The target is the Holliday junction nuclease RuvC: MTKILALDIATSTGVCVGKAGDKPLCWSENMGKGEDEKRLAKMLTTTNSLILTHKPDFVAMEAPVGGAKANFLLIGYWQVVRAVVAHHKVPGKTFAISEIRKHFLGKNLTTRDFPTLKHSAAKKAIKEHVVARCQMLKWDVPNDDAADAAALWHLAMSRQSRGYQAAPTGGLF

The starting design is a 65-residue minibinder: MDIDELSPEEMVRQAVIYLKELSRRRGQPLPSEEKQRRALRQLADHNPEIFRQLLRQLQADYDAQ

Folding the sequences together gives this model.
């Protein structure tokens, strides 16, 4: 059965790994508070270790925000992960957050769905919906970053019969 | 260009060139060149073969214009 590793890539990276029909294992890995170069190197070693330990058949990744709001560190994390995945010759795919939310919550919730809340509170409300769905599925998620990775894992798992063969085809830089 | 023949310093220099142009094309901010080089050198030192794969990815993106 296909084992999928899902990564919600950030300084606090959500991790979810499991096979179809199993309760997935969910946690988070923190890249720390140091300089960007140290955090990028930690993402490299963490991703490399996850692949070597869990030996996934497929790696699912969440797309970083692009354009004028793009962040060098977040895009760098994503590119490092893609390079590690490609180095190990494991198929992988990047998924948009809108696609993940639509699959997992039934609707792409955005901050516009919470017009009376400040932006940060609306973002927290969305994360709470993701955690609640994980709880309904009886999954053990220790925090909202792990829950986001579990949602990504669930989407990628639903697609496993469709051929997850795409190697990373290009970067956002 | 044959990325397999580049020294670590040449790889970092080339990565900076690709990052600057890709950032310009996509309207994405970049930190100072010093910060970029520091991050890229750290990655290259940590795992040269994975860094080489990263450089291949940057080259592919640069060439796809």
């Amino acid at each position: 059965m296909t084992k999928i590793l899902a990564l919600d890539i950030a300084t606090s990276t959500g991790v979810c790994v499991g096979k179809a029909g199993d309760k997935p294992l969910c946690w988070s890995e923190n890249m720390g508070k140091g300089e960007d170069e140290k955090r990028l190197a930690k993402m490299l070693t963490t991703t490399n270790s996850l692949i070597l330990t869990h030996k996934p058949d497929f790696v699912a990744m969440e797309a970083p925000v692009g354009g004028a709001k793009a962040n060098f560190l977040l895009i760098g994390y994503w590119q490092v992960v893609r390079a590690v995945v490609a180095h190990h010759k494991v198929p992988g795919k990047t998924f948009a957050i809108s696609e993940i939310r639509k699959h997992f919550l039934g609707k792409n919730l955005t901050t516009r769905d919470f017009p009376t809340l400040k932006h940060s509170a609306a973002k927290k409300a969305i994360k709470e919906h993701v955690v609640a769905r994980c709880q309904m599925l009886k999954w053990d998620v220790p925090n909202d970053d792990a829950a986001d990775a579990a949602a990504l894992w669930h989407l990628a798992m639903s697609r496993q019969s469709r051929g997850y063969q795409a190697a990373p085809t290009g970067g956002l830089f | 260009m044959d990325i397999d023949e580049l020294s670590p310093e040449e790889m970092v220099r080339q990565a900076v060139i690709y990052l600057k142009e890709l950032s310009r094309r996509r309207g994405q901010p970049l930190p100072s060149e010093e910060k970029q080089r520091r991050a890229l050198r750290q990655l290259a030192d940590h795992n040269p073969e994975i860094f080489r794969q990263l450089l291949r990815q940057l080259q592919a993106d640069y060439d796809a214009q």

The site on RuvC is mostly helical, with a hydrophobic patch (Leu40, Ala41, Leu44, Ala83, Val84), charged Glu37 and Arg82, and aromatic Phe72. The binder meets it mainly through helices 2 and 3 and a loop. All structures and binding outcomes here are computed, not measured. Each trial swaps binder residues in the parent, the best design so far, which changes only where stated.

## Trial 1

Leu43, in binder helix 2, packs against target Leu40, Leu44 and Val80. Would L43F make the binder better?

Result: Probably not; it looks far worse, and no reliable complex is predicted. The ring may be too bulky for this patch.

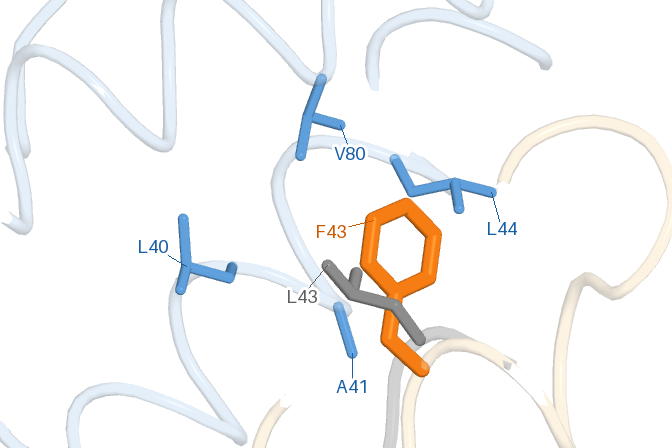
L43F overlaid on the parent's pose, with the old side chain gray, the new one orange, and target Leu40, Leu44 and Val80 blue. The close-ups each come from a single predicted structure, whose polar contacts are dashed; a bond that most other predictions lack is treated as absent in the text.

## Trial 2

Asp61, in binder helix 3, grazes target Gln79. Is binding impaired by D61E?

Result: Yes, severely in the prediction, which finds no dependable placement. The swap keeps the charge and adds only length; the faint original contact does not explain the loss.

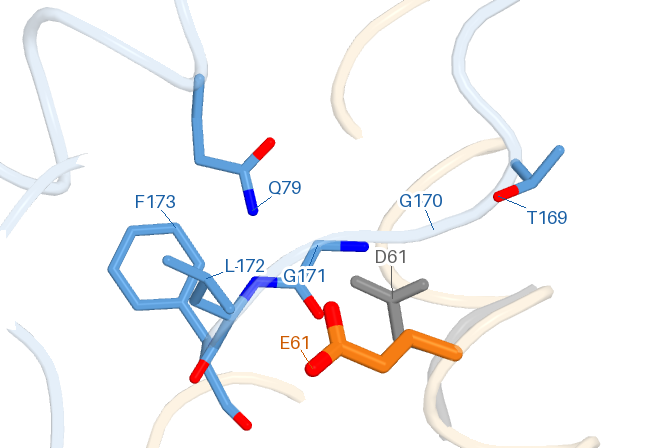
D61E on the parent's pose, near target Gln79 and Phe173.

## Trial 3

Binder Leu22, in helix 1, touches target Phe173, while the binder's loop residue Gln28 touches target Ala70. Does L22F/Q28W improve or worsen binding?

Result: It greatly worsens predicted binding, leaving the docking uncertain. Either larger ring could crowd the interface, but their effects cannot be separated.

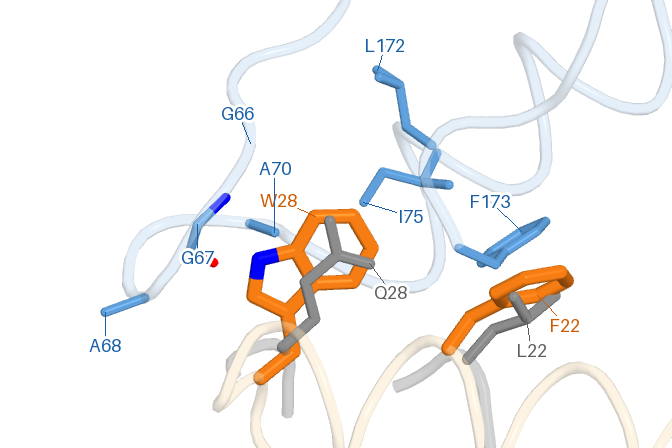
L22F/Q28W on the parent's pose, with target Ala70, Ile75 and Phe173.

## Trial 4

Glu49, in binder helix 3, only brushes target His87. Is E49H likely to strengthen binding?

Result: No, it probably weakens it sharply, and no convincing complex emerges. The negative charge may matter, though so slight a contact offers little explanation.

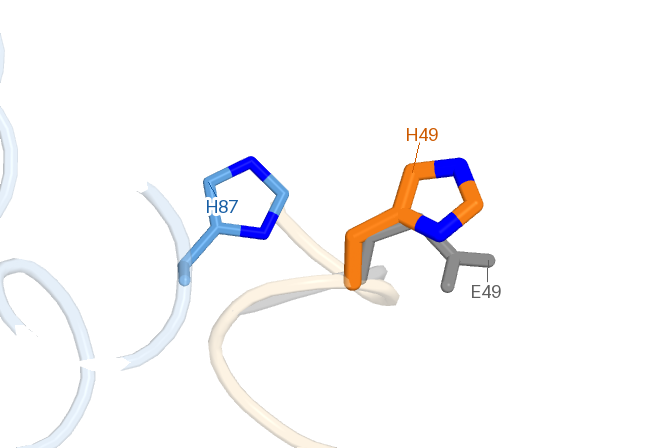
E49H on the parent's pose, beside target His87.

## Trial 5

Gln57, in binder helix 3, lies against target Arg82 and hydrogen-bonds to the backbone of target Ala83. Is Q57E any cause for concern?

Result: Yes, binding is predicted to worsen greatly, with no trustworthy arrangement. Glutamate cannot donate a hydrogen bond as an amide can, which may outweigh any attraction to the arginine.

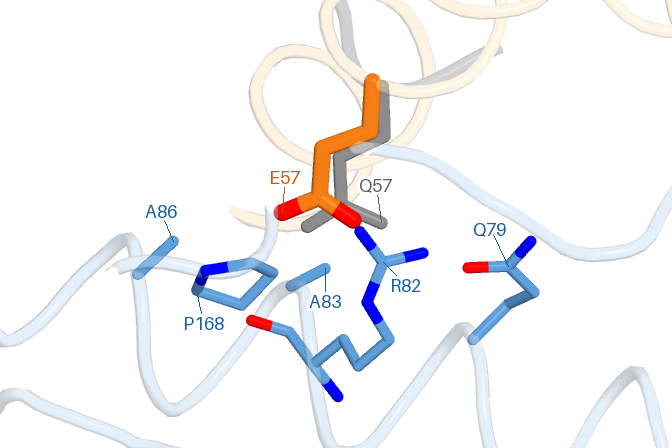
Q57E on the parent's pose, with target Arg82 and Ala83.

## Trial 6

Binder Gln36, in helix 2, hardly reaches target Phe72; binder Gln53, in helix 3, rests on target Ala83 and Ala86. Does Q36L/Q53A undermine what the parent does well?

Result: No, it is predicted to build on it, and this variant becomes the parent. Leu36 packs against target Phe72, and Ala53 against target His87. Binder Gln28 also gains target Ile75, and binder Asp61 forms a salt bridge with target Arg82. Leucine may cover the aromatic ring better, and alanine may let helix 3 settle closer, but neither swap can be credited alone.

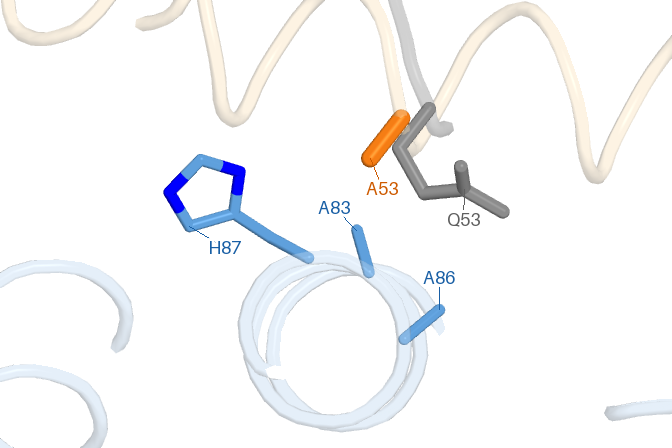
Q53A with target Ala83, Ala86 and His87.

## Trial 7

Binder Glu49 still skims target His87. Would E49Y make the binder better?

Result: Probably not; predicted binding is worse. Tyrosine makes equally little contact. Both replacements here remove an acid, hinting that the charge helps in a way the contacts do not show.

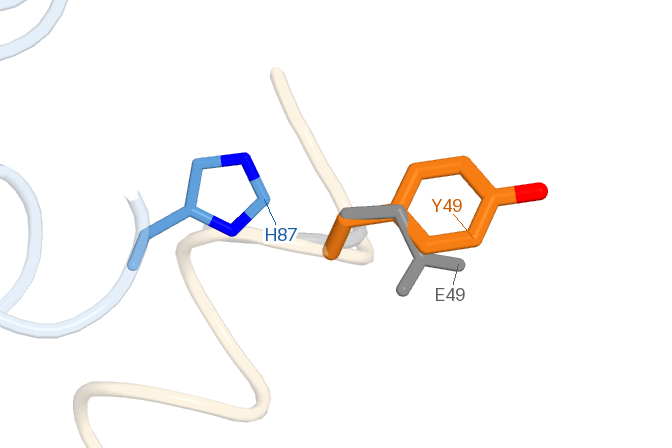
E49Y beside target His87.

## Trial 8

Gln42, in binder helix 2, leans on target Glu37. Is binding impaired by Q42F?

Result: Not at all; modelled binding is enhanced, and the swap joins the parent. Phe42 spans target Glu37, Lys38 and Ala41. Binder His46 gains target Leu44, while binder Leu43 loses target Val80. The ring plausibly covers the alanine and the nonpolar stems of both charged residues.

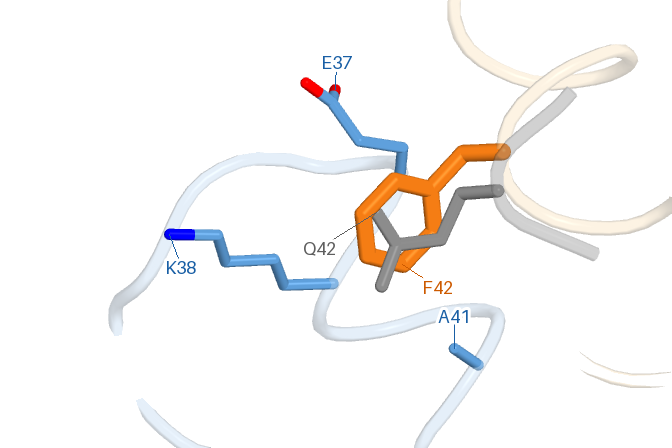
Q42F with target Glu37, Lys38 and Ala41.

## Trial 9

Ile50, in binder helix 3, nestles among target Leu44, Asn48, Ala83, Val84 and His87. Does I50M improve or worsen binding?

Result: It worsens predicted binding. Met50 loses target Asn48 and Ala83, binder Arg38 and Ala39 stop packing against target Glu37, and binder Arg26 approaches the like-charged target Arg82. New contacts elsewhere do not compensate. Flexible methionine probably fits less snugly than branched isoleucine.

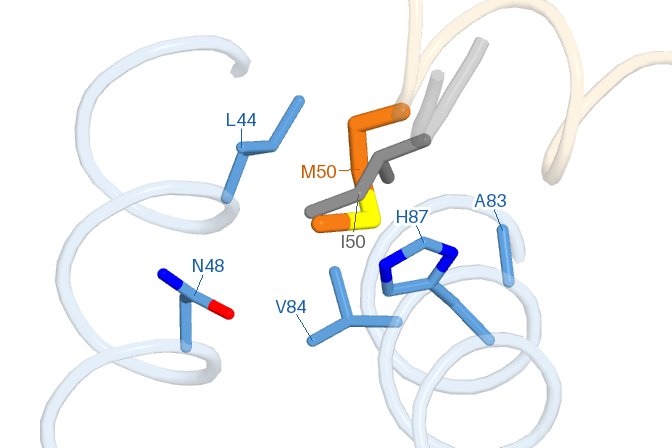
I50M among target Leu44, Asn48, Ala83, Val84 and His87.

## Trial 10

Pro48, at the start of binder helix 3, has no lasting target contact. Is P48E likely to strengthen binding?

Result: No, it is predicted to be neutral, so the parent stays. Glu48 also leaves the target alone, which probably explains the tolerance.

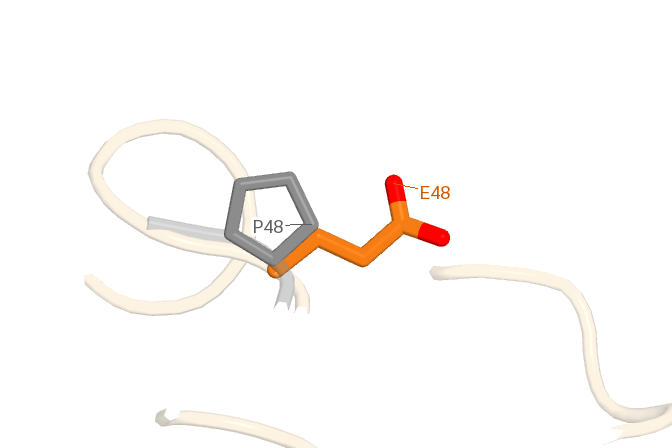
P48E, with no target residue near enough to draw.

## Trial 11

The binder's loop residue Leu30 touches target Phe72, and its Arg38, in helix 2, packs and forms a salt bridge with target Glu37. Is L30Y/R38F any cause for concern?

Result: Yes, binding is expected to fall steeply, and the binder cannot be placed reliably. Phenylalanine cannot keep the salt bridge and tyrosine may crowd the loop; either could be responsible.

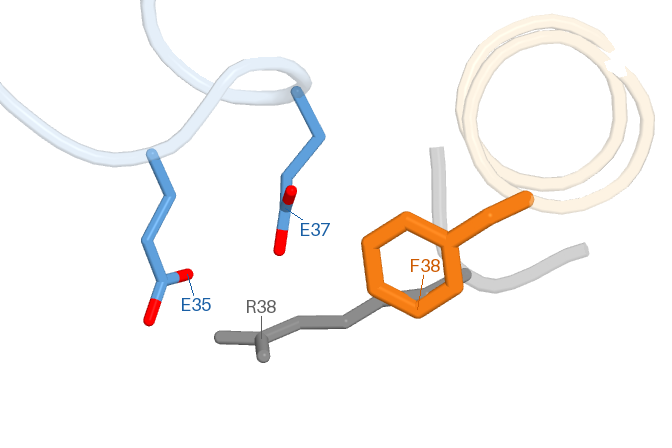
R38F with target Glu35 and Glu37.

## Trial 12

Binder Ile50 remains seated between target Leu44 and Asn48 on one helix and Ala83, Val84 and His87 on another. Does I50Y undermine the parent's fit?

Result: Yes, predicted binding suffers badly, with no credible complex. Tyrosine is probably too large, again suggesting that this pocket selects for shape.

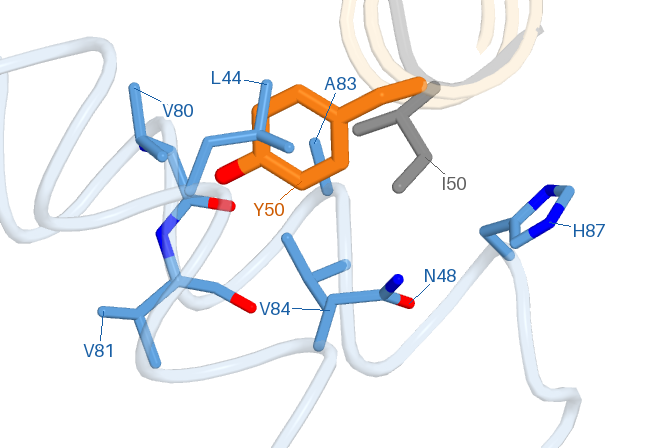
I50Y on the parent's pose, among target Leu44, Ala83, Val84 and His87.

## Trial 13

Binder Gln57 still contacts target Arg82 and bonds to the backbone of target Ala83. Would Q57N make the binder better?

Result: Probably, yes; computed binding improves, and the swap is kept. Asn57 packs against target Arg82 and now bonds to that residue's backbone, although binder Leu54 loses target Gln79. Unlike glutamate, asparagine retains the amide, and its shorter reach may suit the gap.

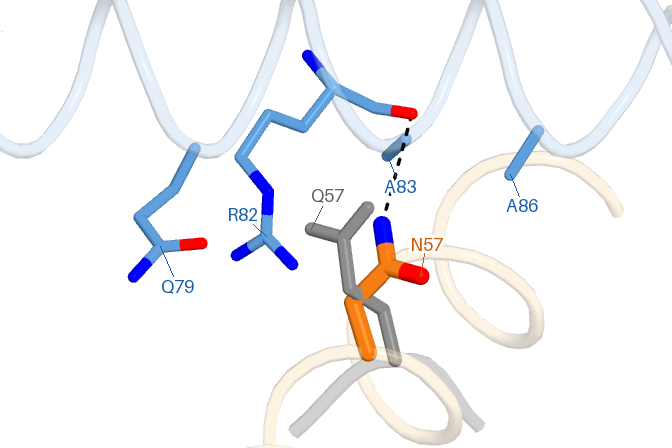
Q57N with target Gln79, Arg82 and Ala83.

## Trial 14

Binder Leu43 now touches target Leu40 and Ala41, and binder Leu54, in helix 3, touches target Ala83. Is binding impaired by L43F/L54Q?

Result: Yes, heavily in the prediction, and the binder docks differently. Phe43 meets target Leu105 and Arg133, while Gln54 hydrogen-bonds to that arginine and touches target Met136. The original hydrophobic face probably no longer fits. L43F alone was damaging earlier, so the share due to L54Q is unclear.

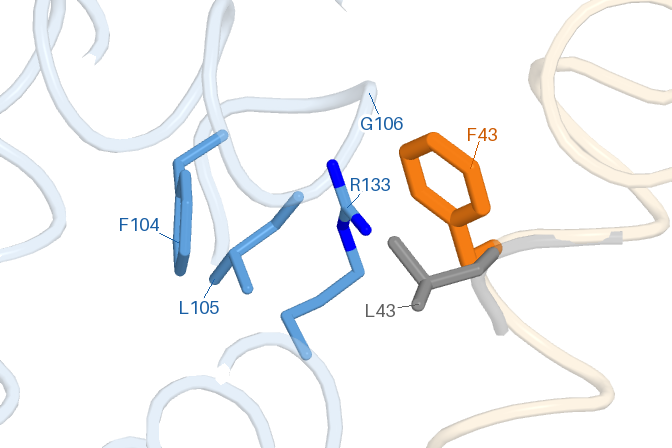
L43F with target Leu105 and Arg133, the parent overlaid on the variant's pose.

## Trial 15

Gly27, in the binder's loop, lightly touches target Gly67. Does G27M improve or worsen binding?

Result: Neither; it is predicted to be neutral and is not kept. Met27 finds no stable partner, and binder Pro29 gains target Asn71 and Ile75 without evident benefit.

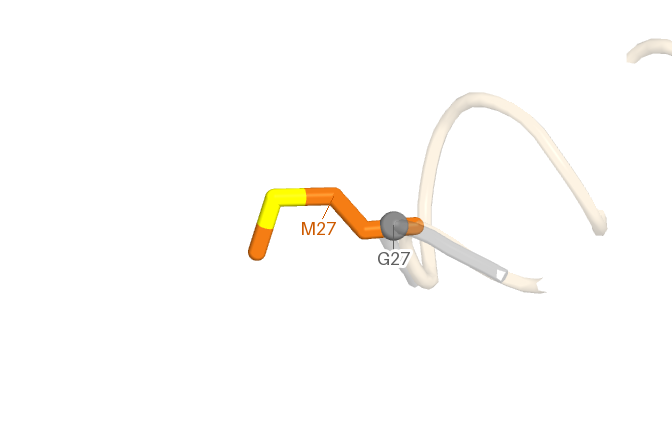
G27M, with no target residue within drawing range.

## Trial 16

Binder Leu54 rests against target Ala83. Is L54V likely to strengthen binding?

Result: No, it is predicted to weaken it greatly. Val54 keeps that contact, but binder His46 loses its packing with target Leu44 and its hydrogen bond to target Thr45, and binder Ala53 loses target His87. Valine, shorter and less suited to helices, may shift how the binder sits.

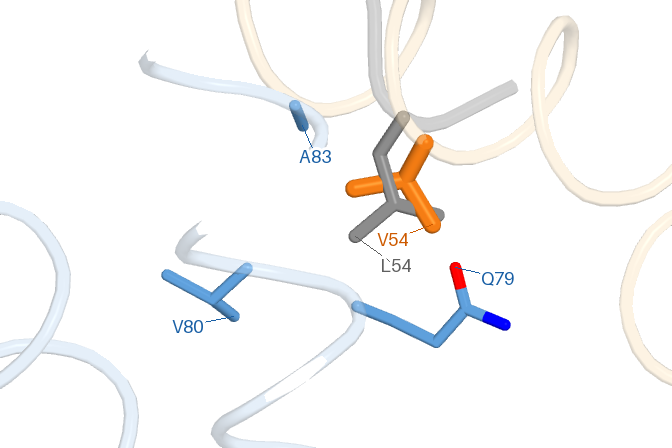
L54V with target Gln79, Val80 and Ala83.

## What RuvC wants from a binder

The best design carries Q36L/Q42F/Q53A/Q57N and is predicted to bind far better than the start: MDIDELSPEEMVRQAVIYLKELSRRRGQPLPSEEKLRRALRFLADHNPEIFRALLRNLQADYDAQ

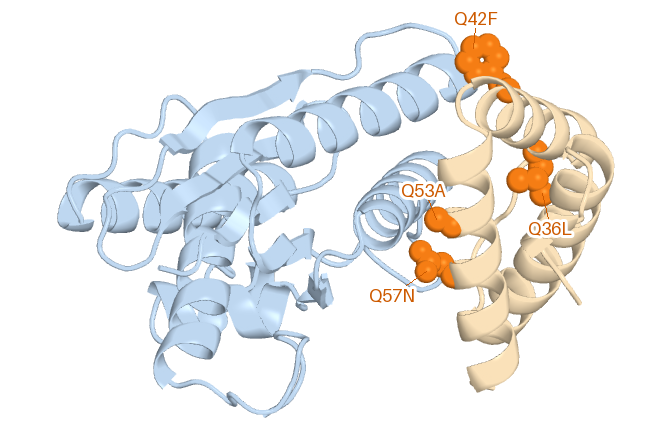
The final complex, with the target pale blue, the binder pale orange and the changed side chains as orange spheres.

The predictions favor an aliphatic core of binder Leu43, Ile50 and Leu54 on the hydrophobic patch. Around it, they favor an aromatic Phe42 over target Glu37, Lys38 and Ala41, a short amide at binder position 57 for the target backbone, and, tested only together, Leu36 against target Phe72 with a small Ala53. The preferred design also pairs binder Arg38 with target Glu37, and binder Asp61 with target Arg82.

On the binder, they argue against enlarging or reshaping the core side chains, putting an acid at 57, lengthening Asp61, replacing Glu49 with a ring, or adding the aromatic pairs at 22/28 and 30/38.